Reading a designed interface on an NTF2-like protein

The target is a nuclear transport factor 2 family protein from an unclassified Frankia, and the sequence shown may be one domain of it. Its sequence is: MTIVRTFEDVRDRVNISDTLCRYCSTVDQKDFVGLRAVFAEDARMRFCLGGTWNEWVEGADAIVAWIDKMTADRGFQHHLLSVYHVDIEGDQASTLAYLTSHQVAADDPDQVMQMSSRYRNRLRRDGEGWLITQIELEVGWIEIRAFDQSQAIG

The site joins several surfaces. Strand and loop residues F47, L49, M113, M115, V139, I142 and I144 offer a hydrophobic face, with W66, I67 and M70 on a nearby helix. Around it lie polar and charged groups: N54 and E55 in one loop, K69, D73 and R74 in and after the helix, and D107, D108 and D110 in another loop.

The binder is a 67-residue minibinder, and most of its contacts come from its second and third helices. The starting sequence is: QTIEEIFPEVVAALEEQVEKVFKRGGDPELLDKIMKMLRRKARRLLKADGIDVHPDDALDIFVGLFV

Co-folded model of the target and the binder:
């Protein structure tokens, strides 16, 4: 079966992916003004770890403050996100994305943590763009390995 | 309550959360690395926020490694 997409549908899919990528890049760069801009005011976020969900972080400002706090000790970090599914129904969208991330603590640079996780997001249309209304992150696995400082650039 | 008084309680709560995630024990070396990271994060959070960090926040601190 061949699927034919309208211009509007292609635009929406690109803009949804752009919003999700901006979540990643603004976290990586500690650009919390930019990070706030990807969320709807009523957004919420939670994590699943070992089959257990934590409590929702409710509200865009609370989410940004929490991320700021949890990433404050990081040096270099990289969130690599791949969007697998985008489902659009009117002004609502849901996504499935996979994320691989790497992080190094600023005061413990001899180790790198790598993570694989699954993001299930919900978004709401805002003009021709899209804002995140919900993030559910399922942690898949982690790996912690030595990072040889002789390999650091600088 | 001082940071020195609450820090051991936060660490104990973090150890419980880590044990729940690795139901079959996990690799002791990995668990030690995770706990080293969590202790450093907890100490940093306590210094930054004072006594606003509580043992009941352990799960939220743990998941914070993954954002």

All structures and outcomes here are computed, and none has been measured. Each step tests substitutions on the parent, the best design so far, and a set is carried forward only if predicted binding improves.

1. What happens when R40→K/G64→V/L65→Q are made together? In the parent, R40 on helix 2 forms a salt bridge with the target's D107 and touches D108. On helix 3, G64 and L65 form hydrogen bonds through their backbones, G64 to R74 and L65 to R74 and Q103. Predicted binding is strongly reduced, and the parent stays. K40 still pairs with an acid, now D108, and both backbone links survive. V64 now touches W66 and M70, while Q65 reaches M113. One possible reason is crowding, since glycine has no side chain and valine does, but the three changes are not separated.

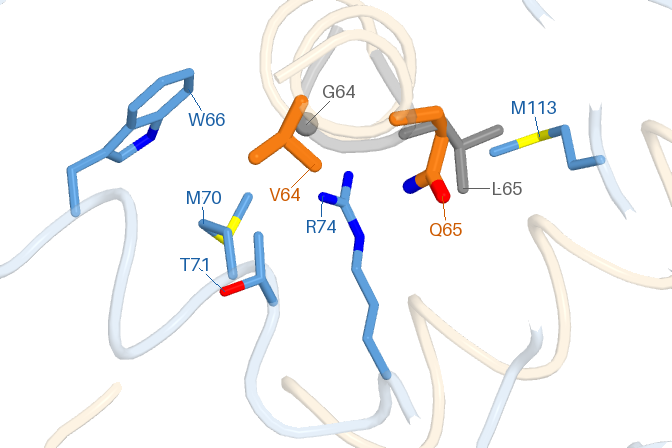
Close-up of L65→Q and G64→V, with target residues W66, M70, T71, R74 and M113. The close-ups each come from a single predicted structure, whose polar contacts are dashed; the text goes by what most predictions agree on, which may be fewer bonds.

2. Can the edge of helix 2 take an acid while the binder's tail grows, through K33→E/V67→I? K33 rests on the target's I144. V67, near the C-terminus, sits against F47, W66 and I67, and its backbone bonds to R74 and H79. Predicted binding is reduced, so the parent stands. I67 keeps all of its contacts and adds M70 and T71. E33 gains a hydrogen bond to Q111 but lies close to D108, and repulsion between the two negative charges is a likely cost.

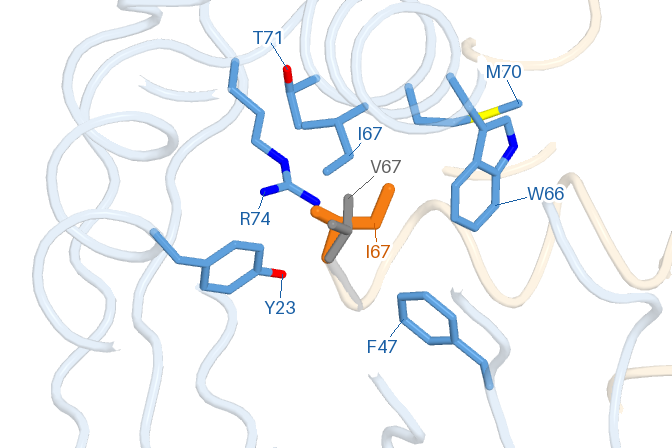
Close-up of V67→I, with target residues including F47, W66, I67, M70 and R74.

3. How much does a large ring matter on helix 3? The substitutions are D49→Y/F66→G. D49 forms a salt bridge with the target's K69, and F66 lies against L49, M113, M115, V139 and I142. The result is reduced predicted binding, with no change of parent. Y49 still touches K69 but without the charge pair, and G66 has only marginal contacts. Losing the phenylalanine's hydrophobic surface probably hurts, though D49→Y may contribute.

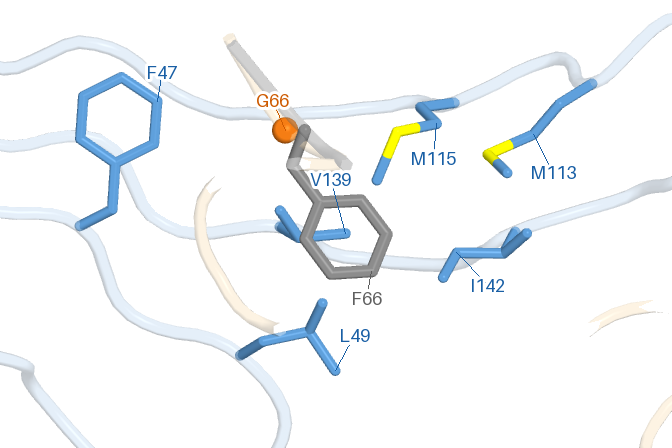
Close-up of F66→G, with target residues F47, L49, M113, M115, V139 and I142.

4. What if that ring becomes a polar chain instead, alongside a change on helix 2? This step pairs R40→V with F66→Q. R40 pairs with the target's D107, and F66 covers the hydrophobic strands. Predicted binding falls strongly, and the parent is kept. V40 scarcely reaches D107, while Q66 still meets F47, M115, L137 and V139. A polar amide is probably a poor match for those hydrophobic neighbors, but the lost charge at 40 could matter as much.

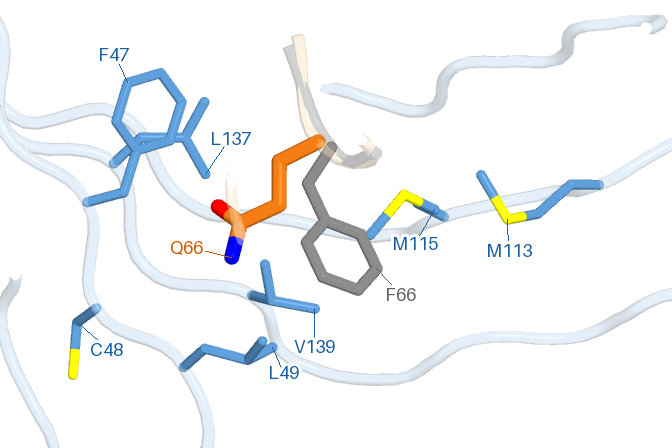
Close-up of F66→Q, with target residues including F47, L49, M113, M115 and V139.

5. Do three modest changes, V21→I/R40→M/D60→E, add up to anything? V21 on helix 1 touches the target's L49, R40 pairs with D107, and D60 on helix 3 hydrogen-bonds to N54. Predicted binding is reduced; the parent remains. I21 keeps L49, and E60 keeps N54 and adds F47. M40 touches D107 but, being uncharged, cannot form a salt bridge, which may explain part of the drop. F66 also loses L49 and V139.

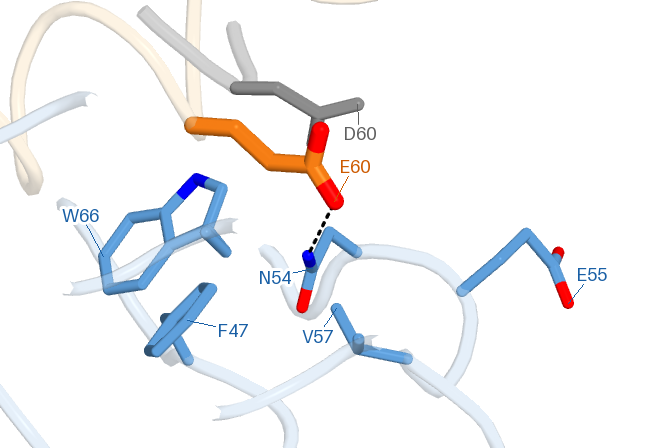
Close-up of D60→E, with target residues F47, N54, E55, V57 and W66.

6. What does moving bulk from one helix 3 position to another do? The pair is L59→F/V63→A. L59 touches only the target's N54, while V63 sits against F47, L49 and W66. Predicted binding is improved, and this design becomes the parent. F59 now covers L49, T52, W53 and N54, whereas A63 keeps only F47. The larger aromatic surface at 59 probably helps, but the two substitutions are never tested apart.

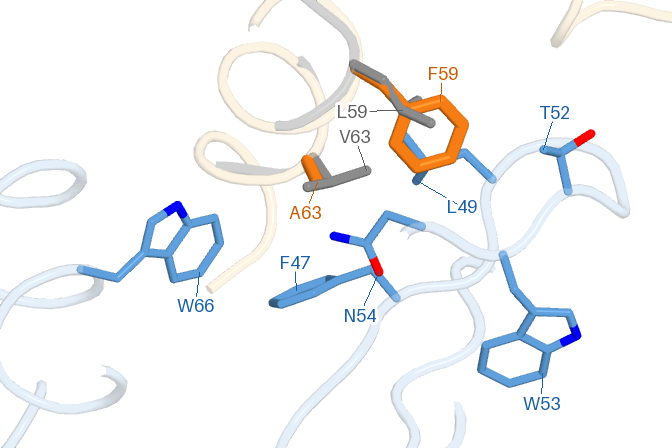
Close-up of L59→F and V63→A, with target residues F47, L49, T52, W53, N54 and W66.

7. Can an aromatic tail residue make up for slimmer side chains on helix 2? Here M37→V/L45→V/V67→Y are combined. M37 touches the target's M113 and I144, L45 touches K69 and M70, and V67 sits by F47, W66 and I67. Predicted binding is strongly reduced, leaving the parent in place. Y67 gains M45, M70 and a hydrogen bond to W66, yet V37 loses I144 and V45 loses M70. The shorter valines probably fill less of the interface.

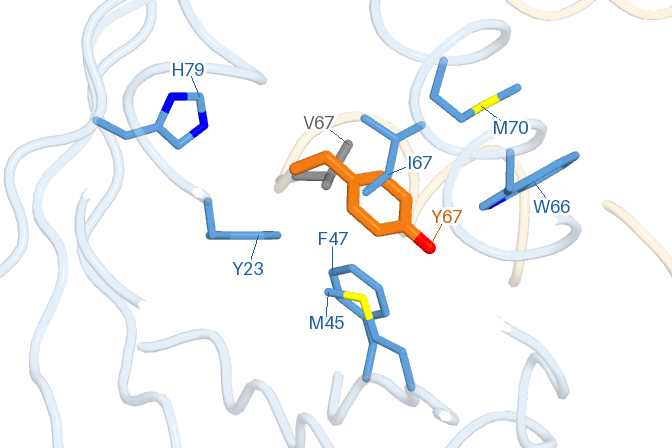
Close-up of V67→Y, with target residues including M45, F47, W66, I67, M70 and H79.

8. Does a still larger ring suit the tail, as in L30→M/V67→W? L30 on helix 2 rests on the target's I144, and V67 has its hydrophobic contacts plus backbone bonds to R74 and H79. Predicted binding is reduced, and the parent holds. W67 adds M45 and L137, but its backbone now bonds to Q103 instead of R74 and H79. M30 makes only slight contact with I142 and I144. Tryptophan may simply be too large to keep valine's arrangement.

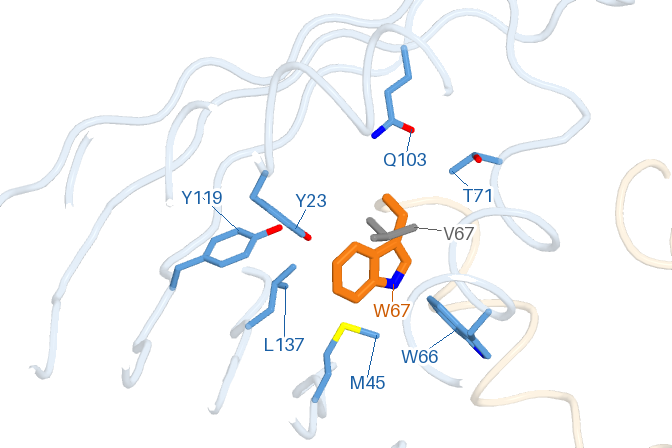
Close-up of V67→W, with target residues including M45, W66, Q103 and L137.

9. What follows from reversing the charge at 40, in K23→R/R40→E/L65→A? K23 has no steady target contact, R40 now pairs with the target's D108, and L65 bonds through its backbone to R74 and Q103. Predicted binding is reduced, so nothing is carried forward. R23 still touches nothing steadily, and A65 retains both backbone bonds. E40 lies close to D107, where like charges likely repel.

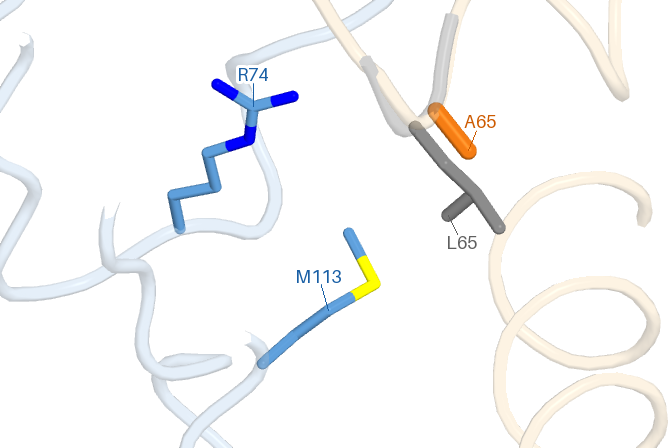
Close-up of L65→A, with target residues R74 and M113.

10. How does the tryptophan tail fare beside a new acid, in G64→E/V67→W? G64 offers the target's R74 a backbone hydrogen bond, and V67 bonds in the same way to R74 and H79. Predicted binding is strongly reduced, and the parent is unchanged. E64 touches W66 and M70 and keeps its backbone bond. W67 gains a hydrogen bond to Y23 but loses F47 and the backbone link to R74. Two bulkier side chains side by side may crowd this corner.

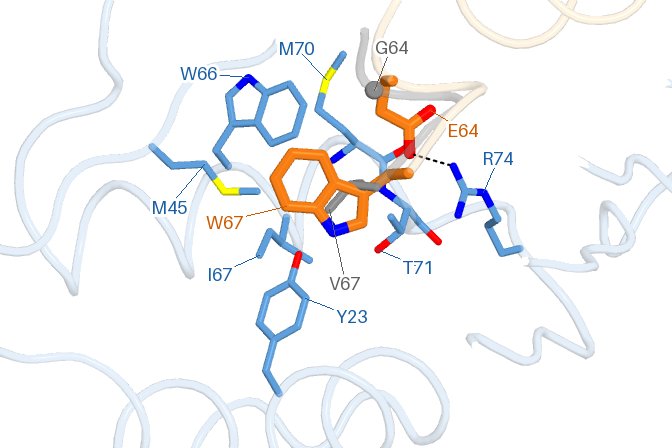
Close-up of V67→W and G64→E, with target residues including Y23, W66, I67, M70 and R74.

11. Could more aromatic character help along helix 2 and into helix 3? The set is K36→H/M37→Y/I61→F. K36 pairs with the target's D108, M37 touches M113 and I144, and I61 only grazes M70. Predicted binding is reduced, and the parent stays. Y37 keeps both contacts and F61 gains firmer contact with M70, but H36 has only weak contact with D108 and Q111. Histidine is often uncharged near neutral pH, so a weaker charge pair is a plausible cause.

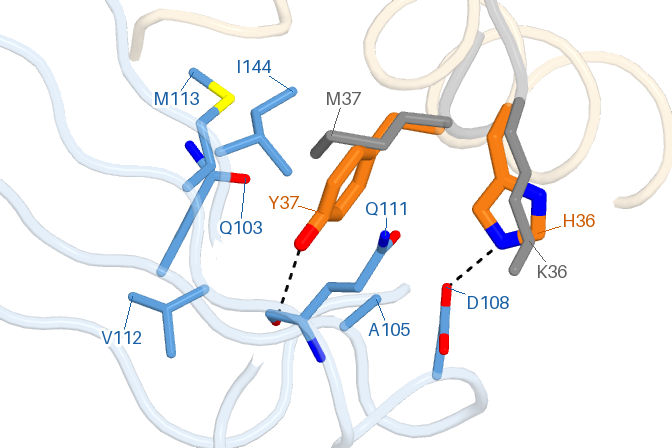
Close-up of M37→Y and K36→H, with target residues including D108, Q111, M113 and I144.

12. Can the third helix turn more polar, through F59→D/F62→M/G64→Q? F59 covers the target's L49, T52, W53 and N54, F62 touches L49, and G64 supplies its backbone bond to R74. Predicted binding is strongly reduced; the parent stands. The binder is no longer placed reliably, so no new contacts can be read. An acid where F59 met hydrophobic residues is a likely problem, but the blame cannot be divided.

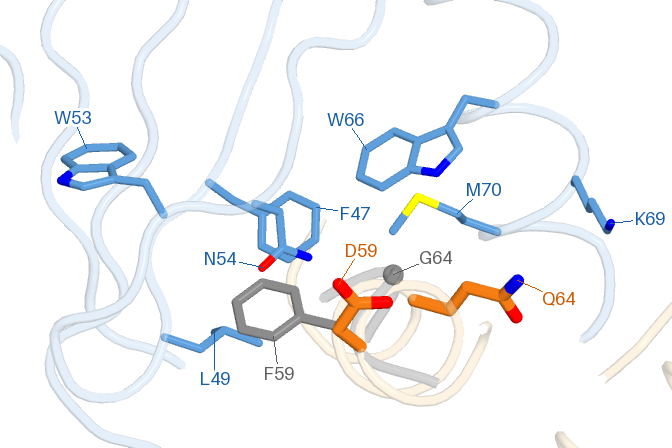
Close-up of F59→D and G64→Q, with target residues including L49, W53, N54, W66 and M70.

13. What if charges are rearranged on both helices, with R40→E/K41→V/G64→R? R40 pairs with the target's D108. K41 pairs with D73 and hydrogen-bonds to the backbone of M70, and G64 has its backbone bond to R74. Predicted binding drops strongly, and the parent remains. Again the prediction gives no dependable placement. Replacing a positive charge with a negative one near the target's acids probably contributes.

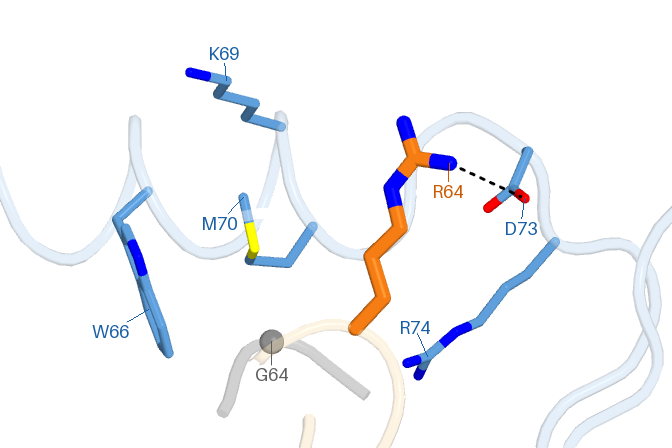
Close-up of G64→R, with target residues W66, K69, M70, D73 and R74.

14. Can polar contacts be traded across the interface by K33→R/K41→M/D60→Q? K33 touches the target's I144 and bonds to its backbone, K41 pairs with D73, and D60 hydrogen-bonds to N54. Predicted binding is improved, and this becomes the parent. R33 keeps I144 and hydrogen-bonds to Q111. Q60 keeps N54 and adds a bond to the backbone of E55, while M41 makes only faint contact with M70 and D73. The polar gains may outweigh the lost charge pair, but no single substitution can take the credit.

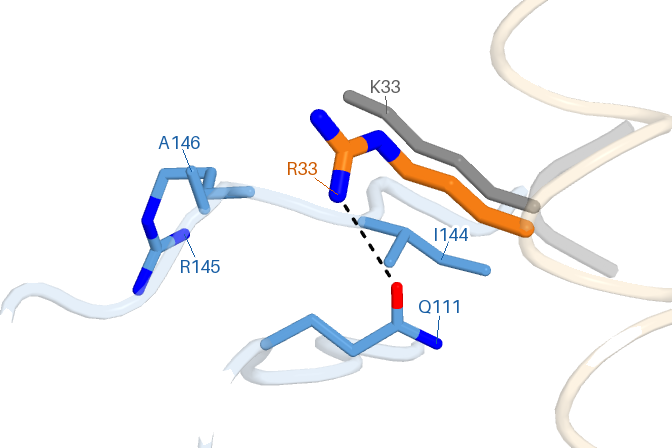
Close-up of K33→R, with target residues Q111, I144, R145 and A146.

15. Do lysines fit where the binder meets the hydrophobic strands? The substitutions are F22→K/L30→K/F62→Y. F22 touches the target's I142, L30 touches I144, and F62 touches L49. Predicted binding is strongly reduced, so the parent is retained. The binder's position becomes unreliable and its contacts unreadable. Placing positive charges against isoleucines is probably unfavorable.

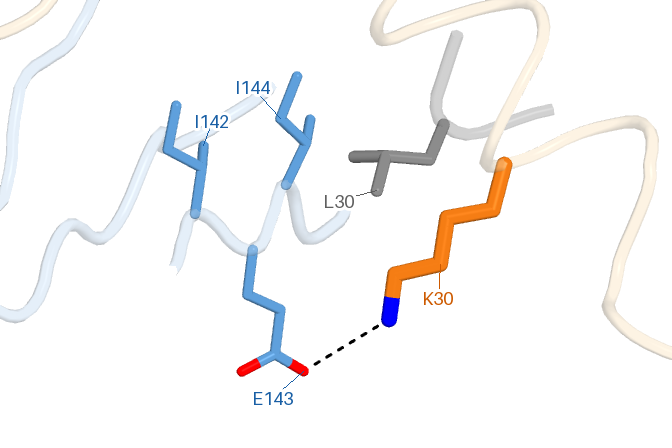
Close-up of L30→K, with target residues I142, E143 and I144.

16. Is a small reshaping of hydrophobic side chains tolerated, as in L45→V/V67→L? L45 touches the target's K69 and M70, and V67 meets F47, W66, I67 and T71. Predicted binding is strongly reduced, and the parent holds. V45 keeps both contacts, and L67 swaps T71 for M70 with its backbone bonds intact. Elsewhere K36 loses D110 and A63 loses N54. These contacts do not clearly explain so large a drop.

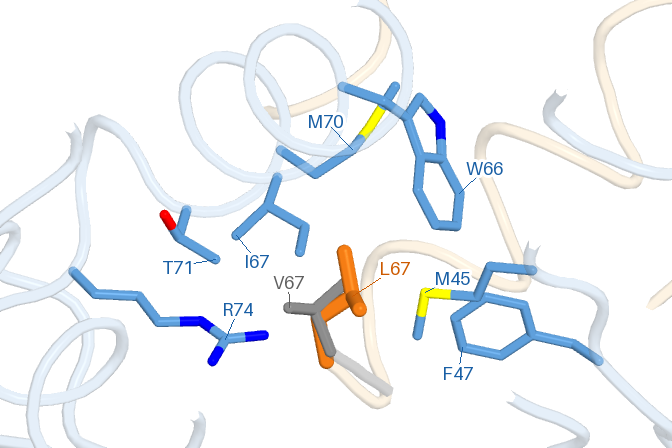
Close-up of V67→L, with target residues including F47, W66, I67, M70 and T71.

17. What do R33→L/F59→N reveal about the two ends of the interface? R33 hydrogen-bonds to the target's Q111 and touches I144, while F59 covers L49, T52, W53 and N54. Predicted binding is reduced, with the parent kept. L33 holds only I144, and N59 holds only N54. The smaller, polar asparagine probably gives up useful hydrophobic surface, though losing the bond to Q111 may also count.

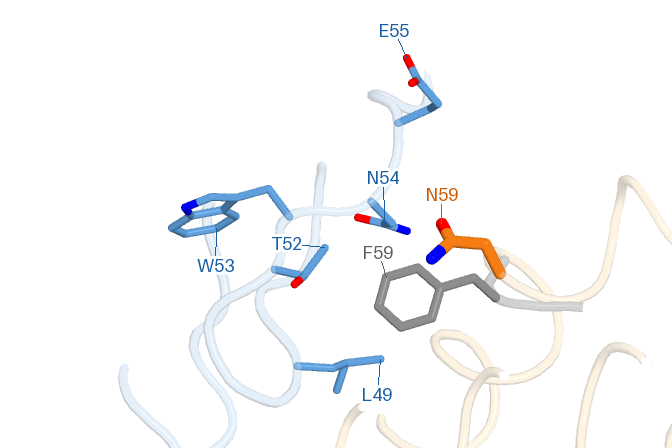
Close-up of F59→N, with target residues L49, T52, W53, N54 and E55.

18. Can methionine stand in for the helix 3 ring, in R40→N/D49→W/F66→M? R40 pairs with the target's D108, D49 pairs with K69, and F66 touches F47, L49, M113, M115, V139 and I142. Predicted binding is strongly reduced, and the parent stays. M66 loses only L49, and W49 touches K69, but N40 has no steady contact and the binder shifts on the target. The loss of charge pairs at 40 and 49 may matter here.

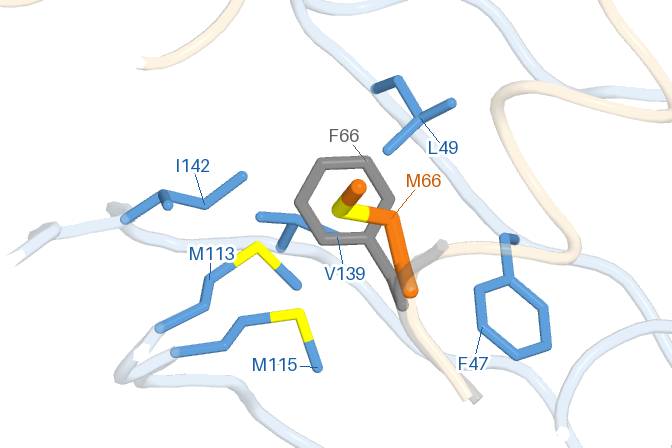
Close-up of F66→M, with target residues F47, L49, M113, M115, V139 and I142.

The overall best is the design from step 14, which differs from the start by K33→R/K41→M/L59→F/D60→Q/V63→A and has improved predicted binding over it. Its sequence is: QTIEEIFPEVVAALEEQVEKVFKRGGDPELLDRIMKMLRRMARRLLKADGIDVHPDDAFQIFAGLFV

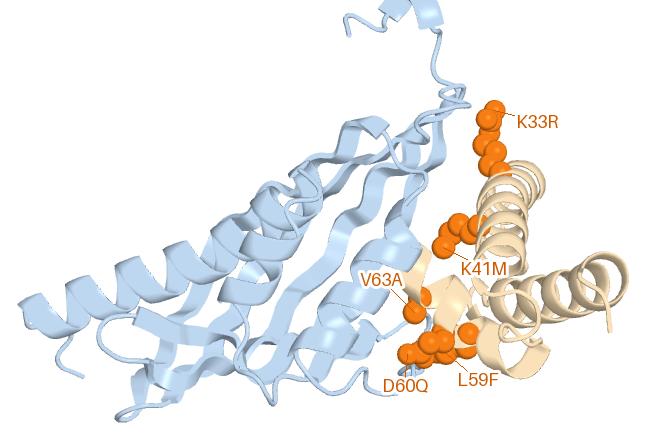
The whole final complex, with the target pale blue, the binder pale orange and the side chains that differ from the start shown as orange spheres.

What does this target want from a binder? The predictions favor a broad hydrophobic contact from helix 3. Phenylalanine at 66 faces the strands, and glycine, glutamine and methionine all do worse there, each in company with other changes. Phenylalanine at 59 suits the area around L49 and W53, where aspartate and asparagine fare worse. Next to these, G64 looks best left without a side chain: valine, glutamate, glutamine and arginine all accompany strong drops. V67 also looks well sized, since isoleucine, leucine, tyrosine and tryptophan never help, even when they add contacts.

On helix 2, the predictions favor arginine at 40, facing D107 and D108. Every replacement tried, even lysine, comes with a loss, though never alone. An acid at 33 or 40 is best avoided. Arginine at 33 and glutamine at 60 belong to an improved set, as does methionine at 41, so a charge at 41 does not seem essential. Hydrophobic residues at 30, 37 and 45 are also worth keeping. Because every step combines substitutions, these remain leads to test one at a time, and extra contacts alone are no guarantee of better predicted binding.